Engineer: The surface our nanobody covers is an extended N-terminal stretch and the adjoining helices of a retrotransposon gag domain-containing protein from Acereae.

The target is: MQTEVPEFQGSLQLEEFLEWVGIVEKILEFKKVPEREKVALVSTRLRGRAAAWWQQLKLTRNRSGKPKIFDWEKMKGKLHAEFLPHNFQRLMYQRLQNL

The starting binder is: EVQLQASGGGLVQAGGSLRLSCAASGRTSSIYAMAWFRQAPGKEREFVTAIRWFTNKTSYTDSVKGRFTISRDNAKNTVYLEMNSLKPEDTAVYYCATKLSVSGGRGKNPSDYDYWGQGTQVTVSS

Here is the predicted structure of the unmutated complex.
């Protein structure tokens, strides 16, 4: 079984990003990673544009006096905001409106 | 660093079958995908098939669908290519490749892959 999170350089393709997040969550659960260690572990797998983005986000938050991100759900939220295609949100709204 | 060793090539008559293997060694713990490409003399290296390691999602170029099957043995870090109903136009050097990262490429271009094997020759006679 592969035991490390695959590296993430960035992808605006919905399928690839969602697949990567699913792999992250599966590995964090399988390895029983303590909550306070999850963000640090996942951050070591960011490369290229994704790593630059995460570093800049941390710097901006520090300069604004915001607390460090230590929980995976908050990191996941930031990843979704940066890497989900913008039309995905419109598609979800359209589905809700067409119930 | 990942090293890839492709094997299993050979000479076969049209309509025959071959099974290629590609063993990965080194830093294999975070493989995202493995693929087979092929290159005929005087042609560009072209995508044949790929498998995503965690999900087993497969893709195939149209000309091999239904004839070729990619599979993997996770315990051995090895992918296989079962080639059936071989045609003379399948003659090429077959290369295996791996990518370690999600990078936004579709995985059908050679530039999407990080490490390459030396290749194994497949020759299909009529």
């Amino acid at each position: 079984m592969q035991t490390e999170v695959p590296e993430f350089q960035g992808s605006l393709q919905l399928e690839e990003f969602l697949e990567w997040v699913g792999i992250v969550e599966k590995i964090l659960e399988f390895k029983k990673v303590p909550e306070r260690e999850k963000v640090a572990l996942v951050s070591t797998r960011l490369r290229g544009r994704a790593a630059a983005w995460w570093q800049q986000l941390k710097l901006t938050r520090n300069r604004s006096g915001k607390p460090k991100i230590f929980d995976w759900e908050k990191m996941k939220g930031k990843l979704h905001a940066e890497f989900l295609p913008h039309n995905f949100q419109r598609l979800m709204y359209q589905r809700l409106q067409n119930l | 660093e990942v090293q890839l060793q492709a094997s299993g090539g050979g000479l076969v008559q049209a309509g025959g079958s071959l099974r290629l293997s590609c063993a990965a060694s080194g830093r294999t713990s975070s493989i995202y995908a493995m693929a087979w490409f092929r290159q005929a003399p005087g042609k560009e290296r072209e995508f044949v098939t790929a498998i995503r390691w965690f999900t087993n999602k497969t893709s195939y170029t149209d000309s091999v669908k239904g004839r070729f099957t990619i599979s993997r043995d996770n315990a051995k870090n090895t992918v296989y290519l079962e080639m059936n109903s071989l045609k003379p136009e399948d003659t090429a050097v077959y290369y295996c490749a791996t990518k370690l990262s999600v990078s936004g490429g579709r995985g059908k271009n050679p530039s999407d892959y990080d490490y390459w094997g030396q290749g194994t020759q497949v020759t299909v006679s009529s």

Analyst: Every structure and outcome here is computed, and none is confirmed by experiment. Numbering runs sequentially along each chain, without an antibody scheme.

Engineer: Relative to the start, is Trp53→Leu in CDR2 a tighter or a looser binder?

Analyst: Much tighter, by prediction, so it becomes the template for further edits. Both side chains rest against target Gln2. With leucine, binder Ser29 gains a backbone hydrogen bond to that glutamine, and binder Arg27 a salt bridge to target Glu4. The smaller residue may let CDR1 settle closer.

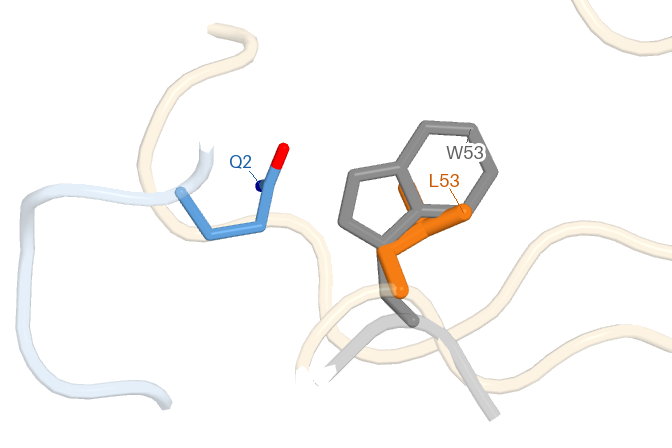
Trp53→Leu beside target Gln2, with the old side chain gray, the new one orange and target residues blue. Only one of the repeated predictions is pictured each time, with dashes for its possible hydrogen bonds; the text counts only contacts that most of the models share.

Engineer: Would Arg27→Tyr with Tyr32→Asn in CDR1 make binding worse or better?

Analyst: Far worse, as modelled. In the template, Arg27 pairs with target Glu4, and Tyr32 touches and hydrogen-bonds to target Glu19. The candidate has no reliable placement, so either loss could matter.

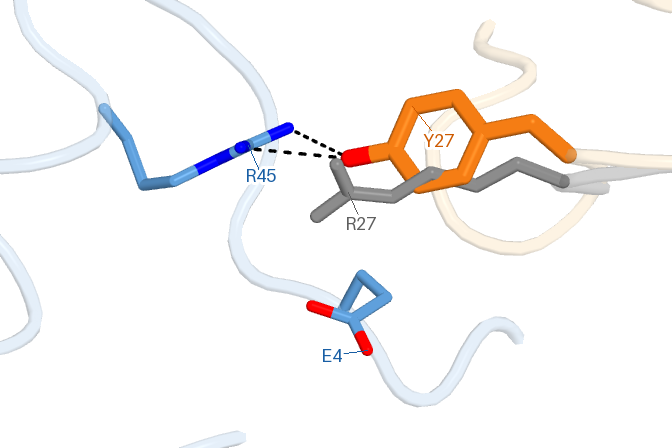
Arg27→Tyr with target Glu4 and Arg45.

Engineer: Do Phe54→Leu in CDR2 and Ser103→Asn in CDR3 undermine what the template does well?

Analyst: Yes, predicted binding falls sharply. The template's Phe54 lies against target Gln2, Pro6, Ile23 and Ile27, a largely hydrophobic patch, while its Ser103 fits along target Phe8, Gln9 and Ser11. The new complex is too uncertain to assign blame.

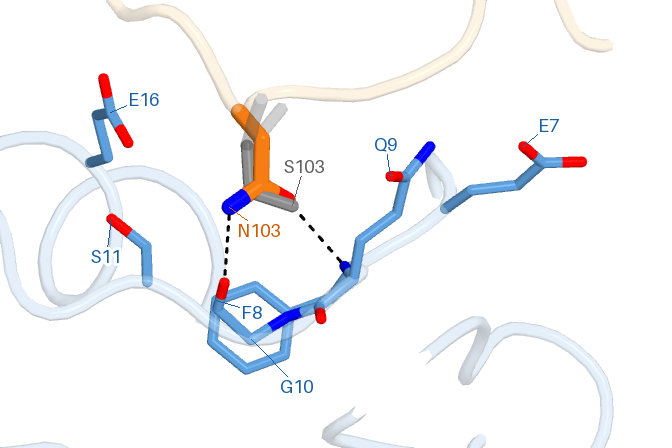
Ser103→Asn with target Glu7 through Ser11 and Glu16.

Engineer: Is Thr28→Asn in CDR1 with Phe54→Leu tighter or looser?

Analyst: Much looser in the prediction, again without a trustworthy pose. Binder Thr28 bonds to target Gln2 through its backbone, which asparagine could also supply, so suspicion leans toward the missing aromatic ring.

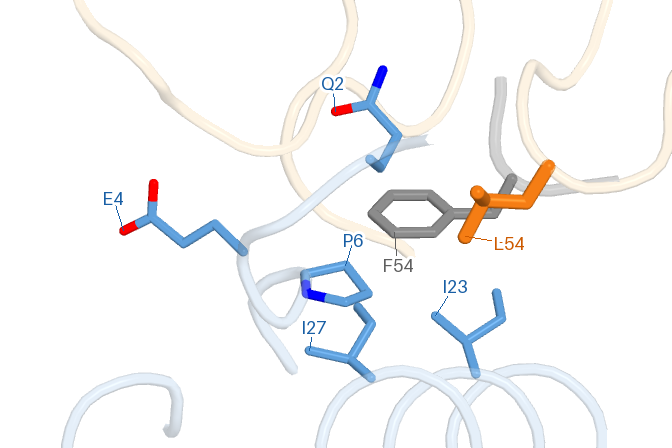
Phe54→Leu with target Gln2, Glu4, Pro6, Ile23 and Ile27.

Engineer: Would Phe54→Ser with Ser103→Asn be worse or better?

Analyst: Expected binding is far worse. Small, polar Ser54 keeps only target Ile23 from the ring's patch, and binder Thr28 and Ser29 lose their bonds to target Gln2. Binder Asn103 still bonds to the target backbone.

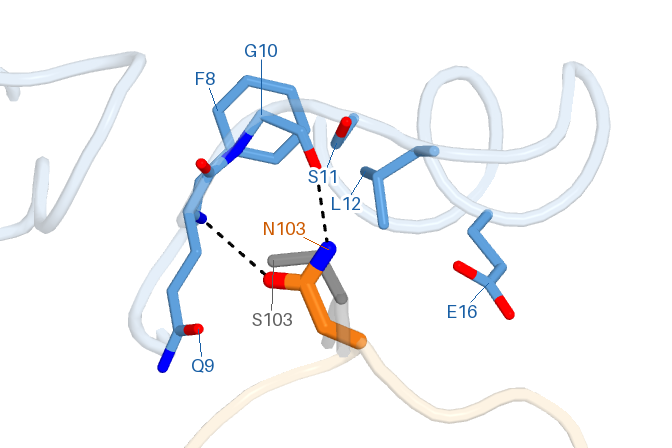
Ser103→Asn with target Phe8 through Leu12 and Glu16.

Engineer: Does Phe54→Ala with Val102→Phe in CDR3 undermine the template?

Analyst: Yes, severely, by prediction. The template's Val102 nestles against target Pro6, Glu16 and Trp20. Phenylalanine may crowd that space while alanine vacates the patch at 54, but no dependable structure confirms either idea.

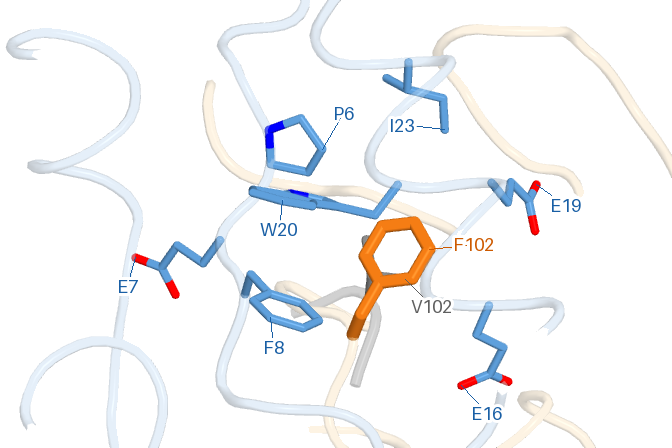
Val102→Phe amid target Pro6, Phe8, Glu16, Glu19 and Trp20.

Engineer: Is Leu100→His with Ser103→Asn, both in CDR3, tighter or looser?

Analyst: Neither; predicted affinity roughly matches the template, which stays. Binder His100 preserves the backbone bond to target Glu7. Binder Asn103 trades contact with target Phe8 and Ser11 for bonds to Gly10 and Glu16. That tolerance suggests position 54 drove the earlier losses involving Asn103.

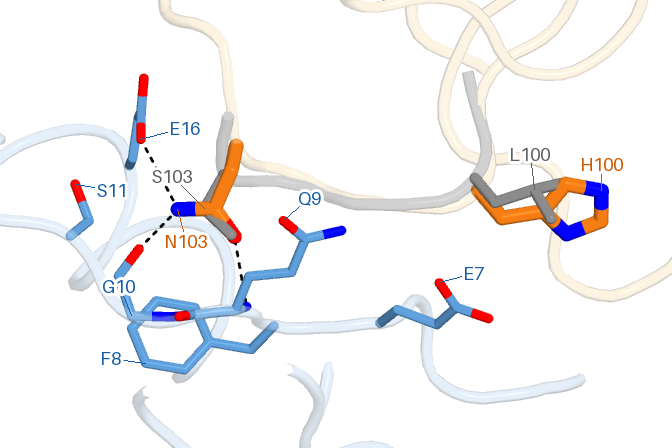
Leu100→His and Ser103→Asn with target Glu7 through Ser11 and Glu16.

Engineer: Would Leu53→Thr alone make binding worse or better?

Analyst: Far worse, as computed. Threonine hardly reaches target Gln2, and binder Ser29 loses its backbone pairing with target Thr3 and Glu4. Leucine's longer nonpolar side chain seems to help hold the target's N-terminus against CDR1.

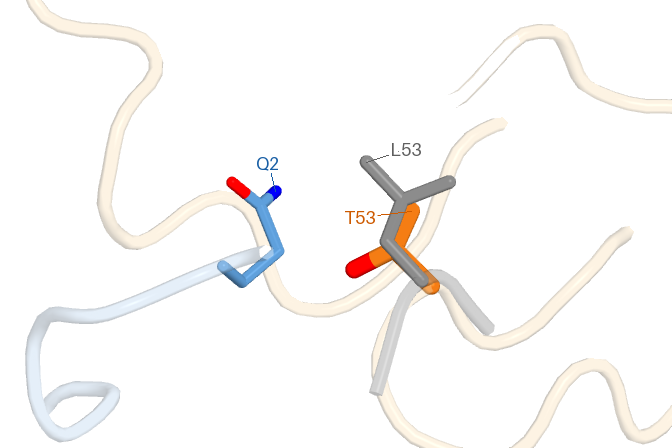
Leu53→Thr beside target Gln2.

Engineer: Does Leu100→His with Val102→Ile undermine the template?

Analyst: Yes, modelled binding drops steeply. Both backbone bonds to target Glu7 survive, but binder Ile102 shifts from target Pro6 and Glu16 to Phe8 and Glu19, keeping Trp20. Since His100 is tolerated in another pairing, the added bulk at 102 is the likelier cause.

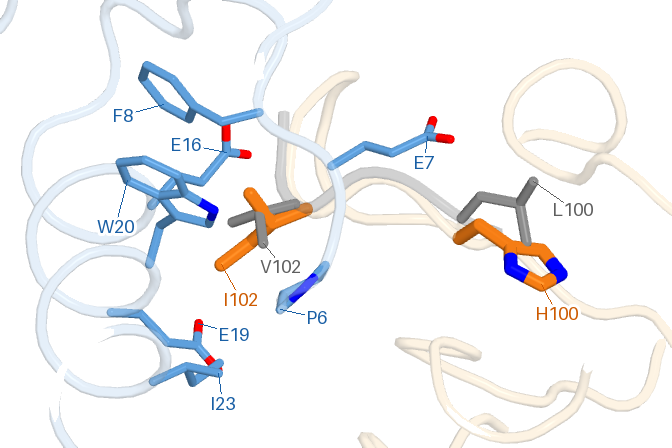
Val102→Ile and Leu100→His with target Pro6, Glu7, Phe8, Glu19 and Trp20.

Engineer: Is Ile31→Arg in CDR1 with Ser103→Thr tighter or looser?

Analyst: Looser, by prediction. Binder Arg31 retains the backbone bond to target Gln2, and binder Thr103 keeps its bond to target Gln9 but leaves Phe8. Either the new charge or threonine's branching could be responsible.

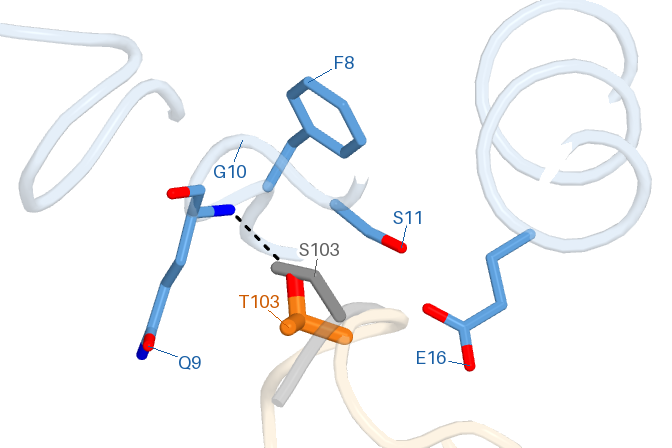
Ser103→Thr with target Phe8 through Ser11 and Glu16.

Engineer: Would Ser29→Tyr in CDR1 with Gly105→His in CDR3 be worse or better?

Analyst: Neither; expected binding is about level, and the template stays. Binder Tyr29 gives up a side-chain bond to target Glu4 but keeps the backbone pairing, which appears to matter more. Binder residue 105 only grazes target Glu16 either way.

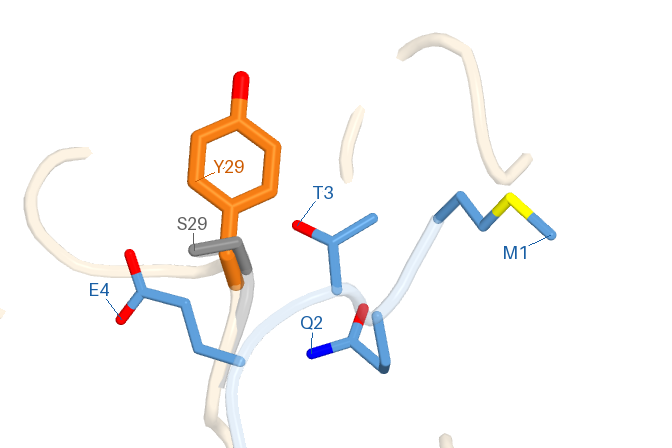
Ser29→Tyr with target Met1 through Glu4.

Engineer: Does Asn56→Asp in CDR2 with Ser103→Asp undermine the template?

Analyst: No, it improves predicted binding, and both edits are carried forward. Binder Asp103 keeps serine's packing and extends its hydrogen bonding from the backbone of target Gln9 to Gly10 and Ser11. A carboxylate suits a loop's backbone amides, perhaps outweighing repulsion from nearby target Glu16. Binder residue 56 has no lasting contact before or after, though its contribution cannot be excluded.

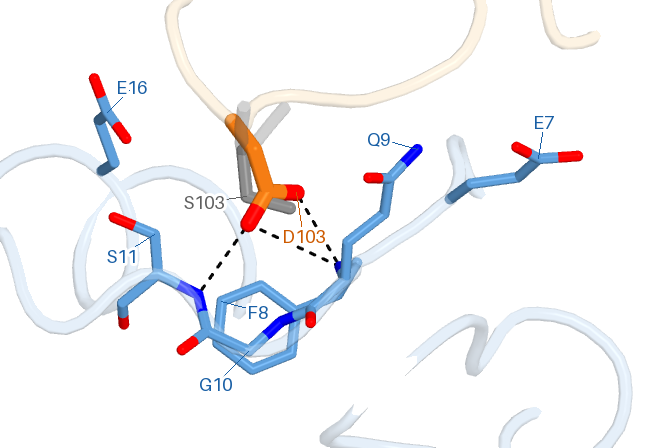
Ser103→Asp with target Glu7 through Ser11 and Glu16.

Engineer: Relative to that template, is Ile31→Leu with Arg106→Ala in CDR3 tighter or looser?

Analyst: Tighter, as modelled, so both join the template. Binder Leu31 keeps the backbone bond to target Gln2, and Ala106 merely drops arginine's faint touch on target Glu15. These contacts don't explain the gain.

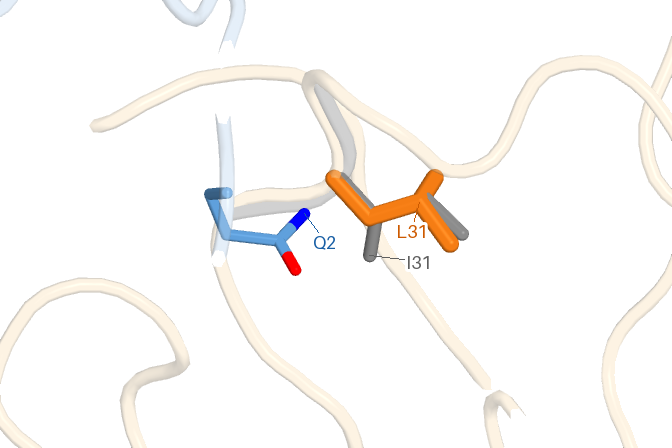
Ile31→Leu beside target Gln2.

Engineer: Would Leu53→Asp with Gly104→Val in CDR3 be worse or better?

Analyst: Far worse in the prediction, with no convincing bound arrangement. Aspartate puts charge where leucine meets target Gln2, and valine might distort the backbone through which binder Gly104 bonds to target Glu16. The two effects cannot be separated.

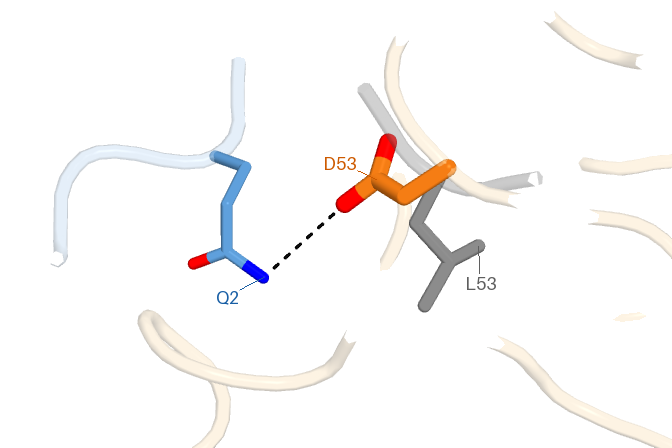
Leu53→Asp beside target Gln2.

Engineer: Does Ser30→Asn in CDR1 with Phe54→Leu undermine the template?

Analyst: Yes, computed binding weakens. Binder Asn30 lacks serine's hydrogen bond to target Arg45, and binder Leu54 covers the ring's patch except for target Ile27. Binder Leu31 also loses its bond to target Gln2. Both edits may contribute.

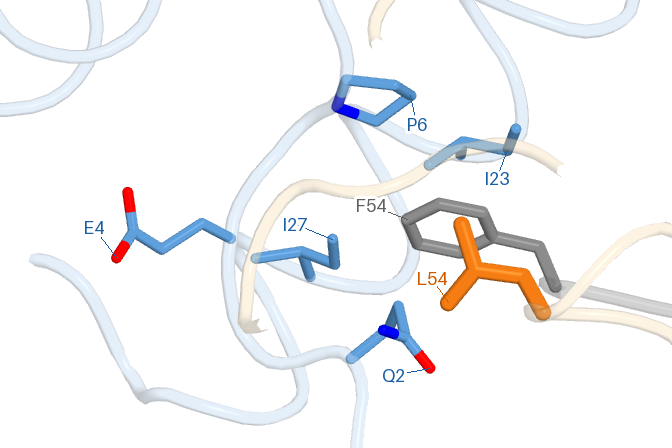
Phe54→Leu with target Gln2, Glu4, Pro6, Ile23 and Ile27.

Engineer: Is Val102→Ser alone tighter or looser?

Analyst: Much looser, by prediction. Serine keeps the backbone bond to target Glu7, adds another through its hydroxyl and still touches target Trp20, but loses Pro6. An extra hydrogen bond apparently cannot replace valine's hydrophobic fit.

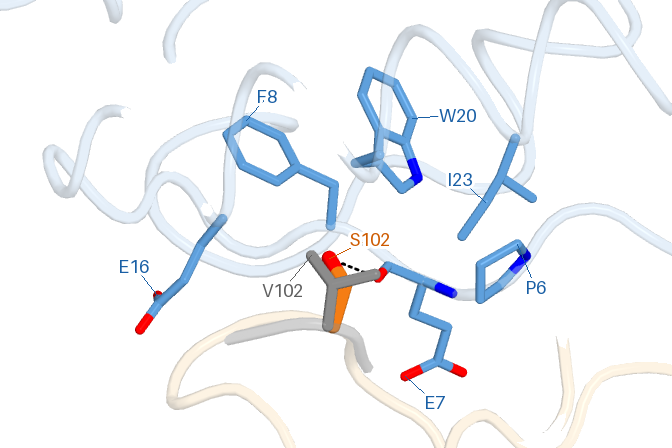
Val102→Ser with target Pro6, Glu7, Phe8 and Trp20.

Engineer: Which design comes out best overall?

Analyst: The one carrying Ile31→Leu, Trp53→Leu, Asn56→Asp, Ser103→Asp and Arg106→Ala. It is predicted to bind far better than the start, with a confidently modelled interface.

Its sequence is: EVQLQASGGGLVQAGGSLRLSCAASGRTSSLYAMAWFRQAPGKEREFVTAIRLFTDKTSYTDSVKGRFTISRDNAKNTVYLEMNSLKPEDTAVYYCATKLSVDGGAGKNPSDYDYWGQGTQVTVSS

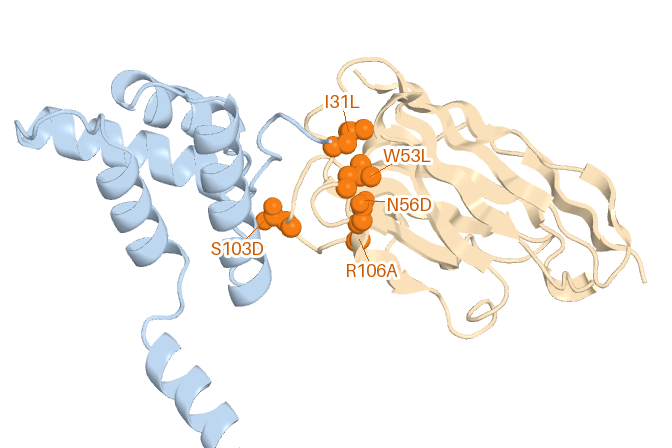
The whole final complex, with the target pale blue, the binder pale orange and side chains that differ from the start as orange spheres.

Engineer: What does this target want from a binder?

Analyst: The predictions favor backbone pairing along its N-terminal stretch: binder residue 29 with target Thr3 and Glu4, and binder residues 100 and 102 with target Glu7. Around that they favor well-sized hydrophobic side chains: binder Leu53 against target Gln2, binder Phe54 across target Pro6, Ile23 and Ile27, and binder Val102 against target Pro6 and Trp20.

Among polar contacts, the favored design places Asp103 on the target backbone from Gln9 to Ser11, keeps Tyr32 and Arg52 on target Glu19, and keeps Ser30 on target Arg45, although none is tested alone.

The clearest things to avoid in the binder are tryptophan or threonine at 53 and serine at 102. Paired edits also argue against shrinking Phe54 or enlarging Val102.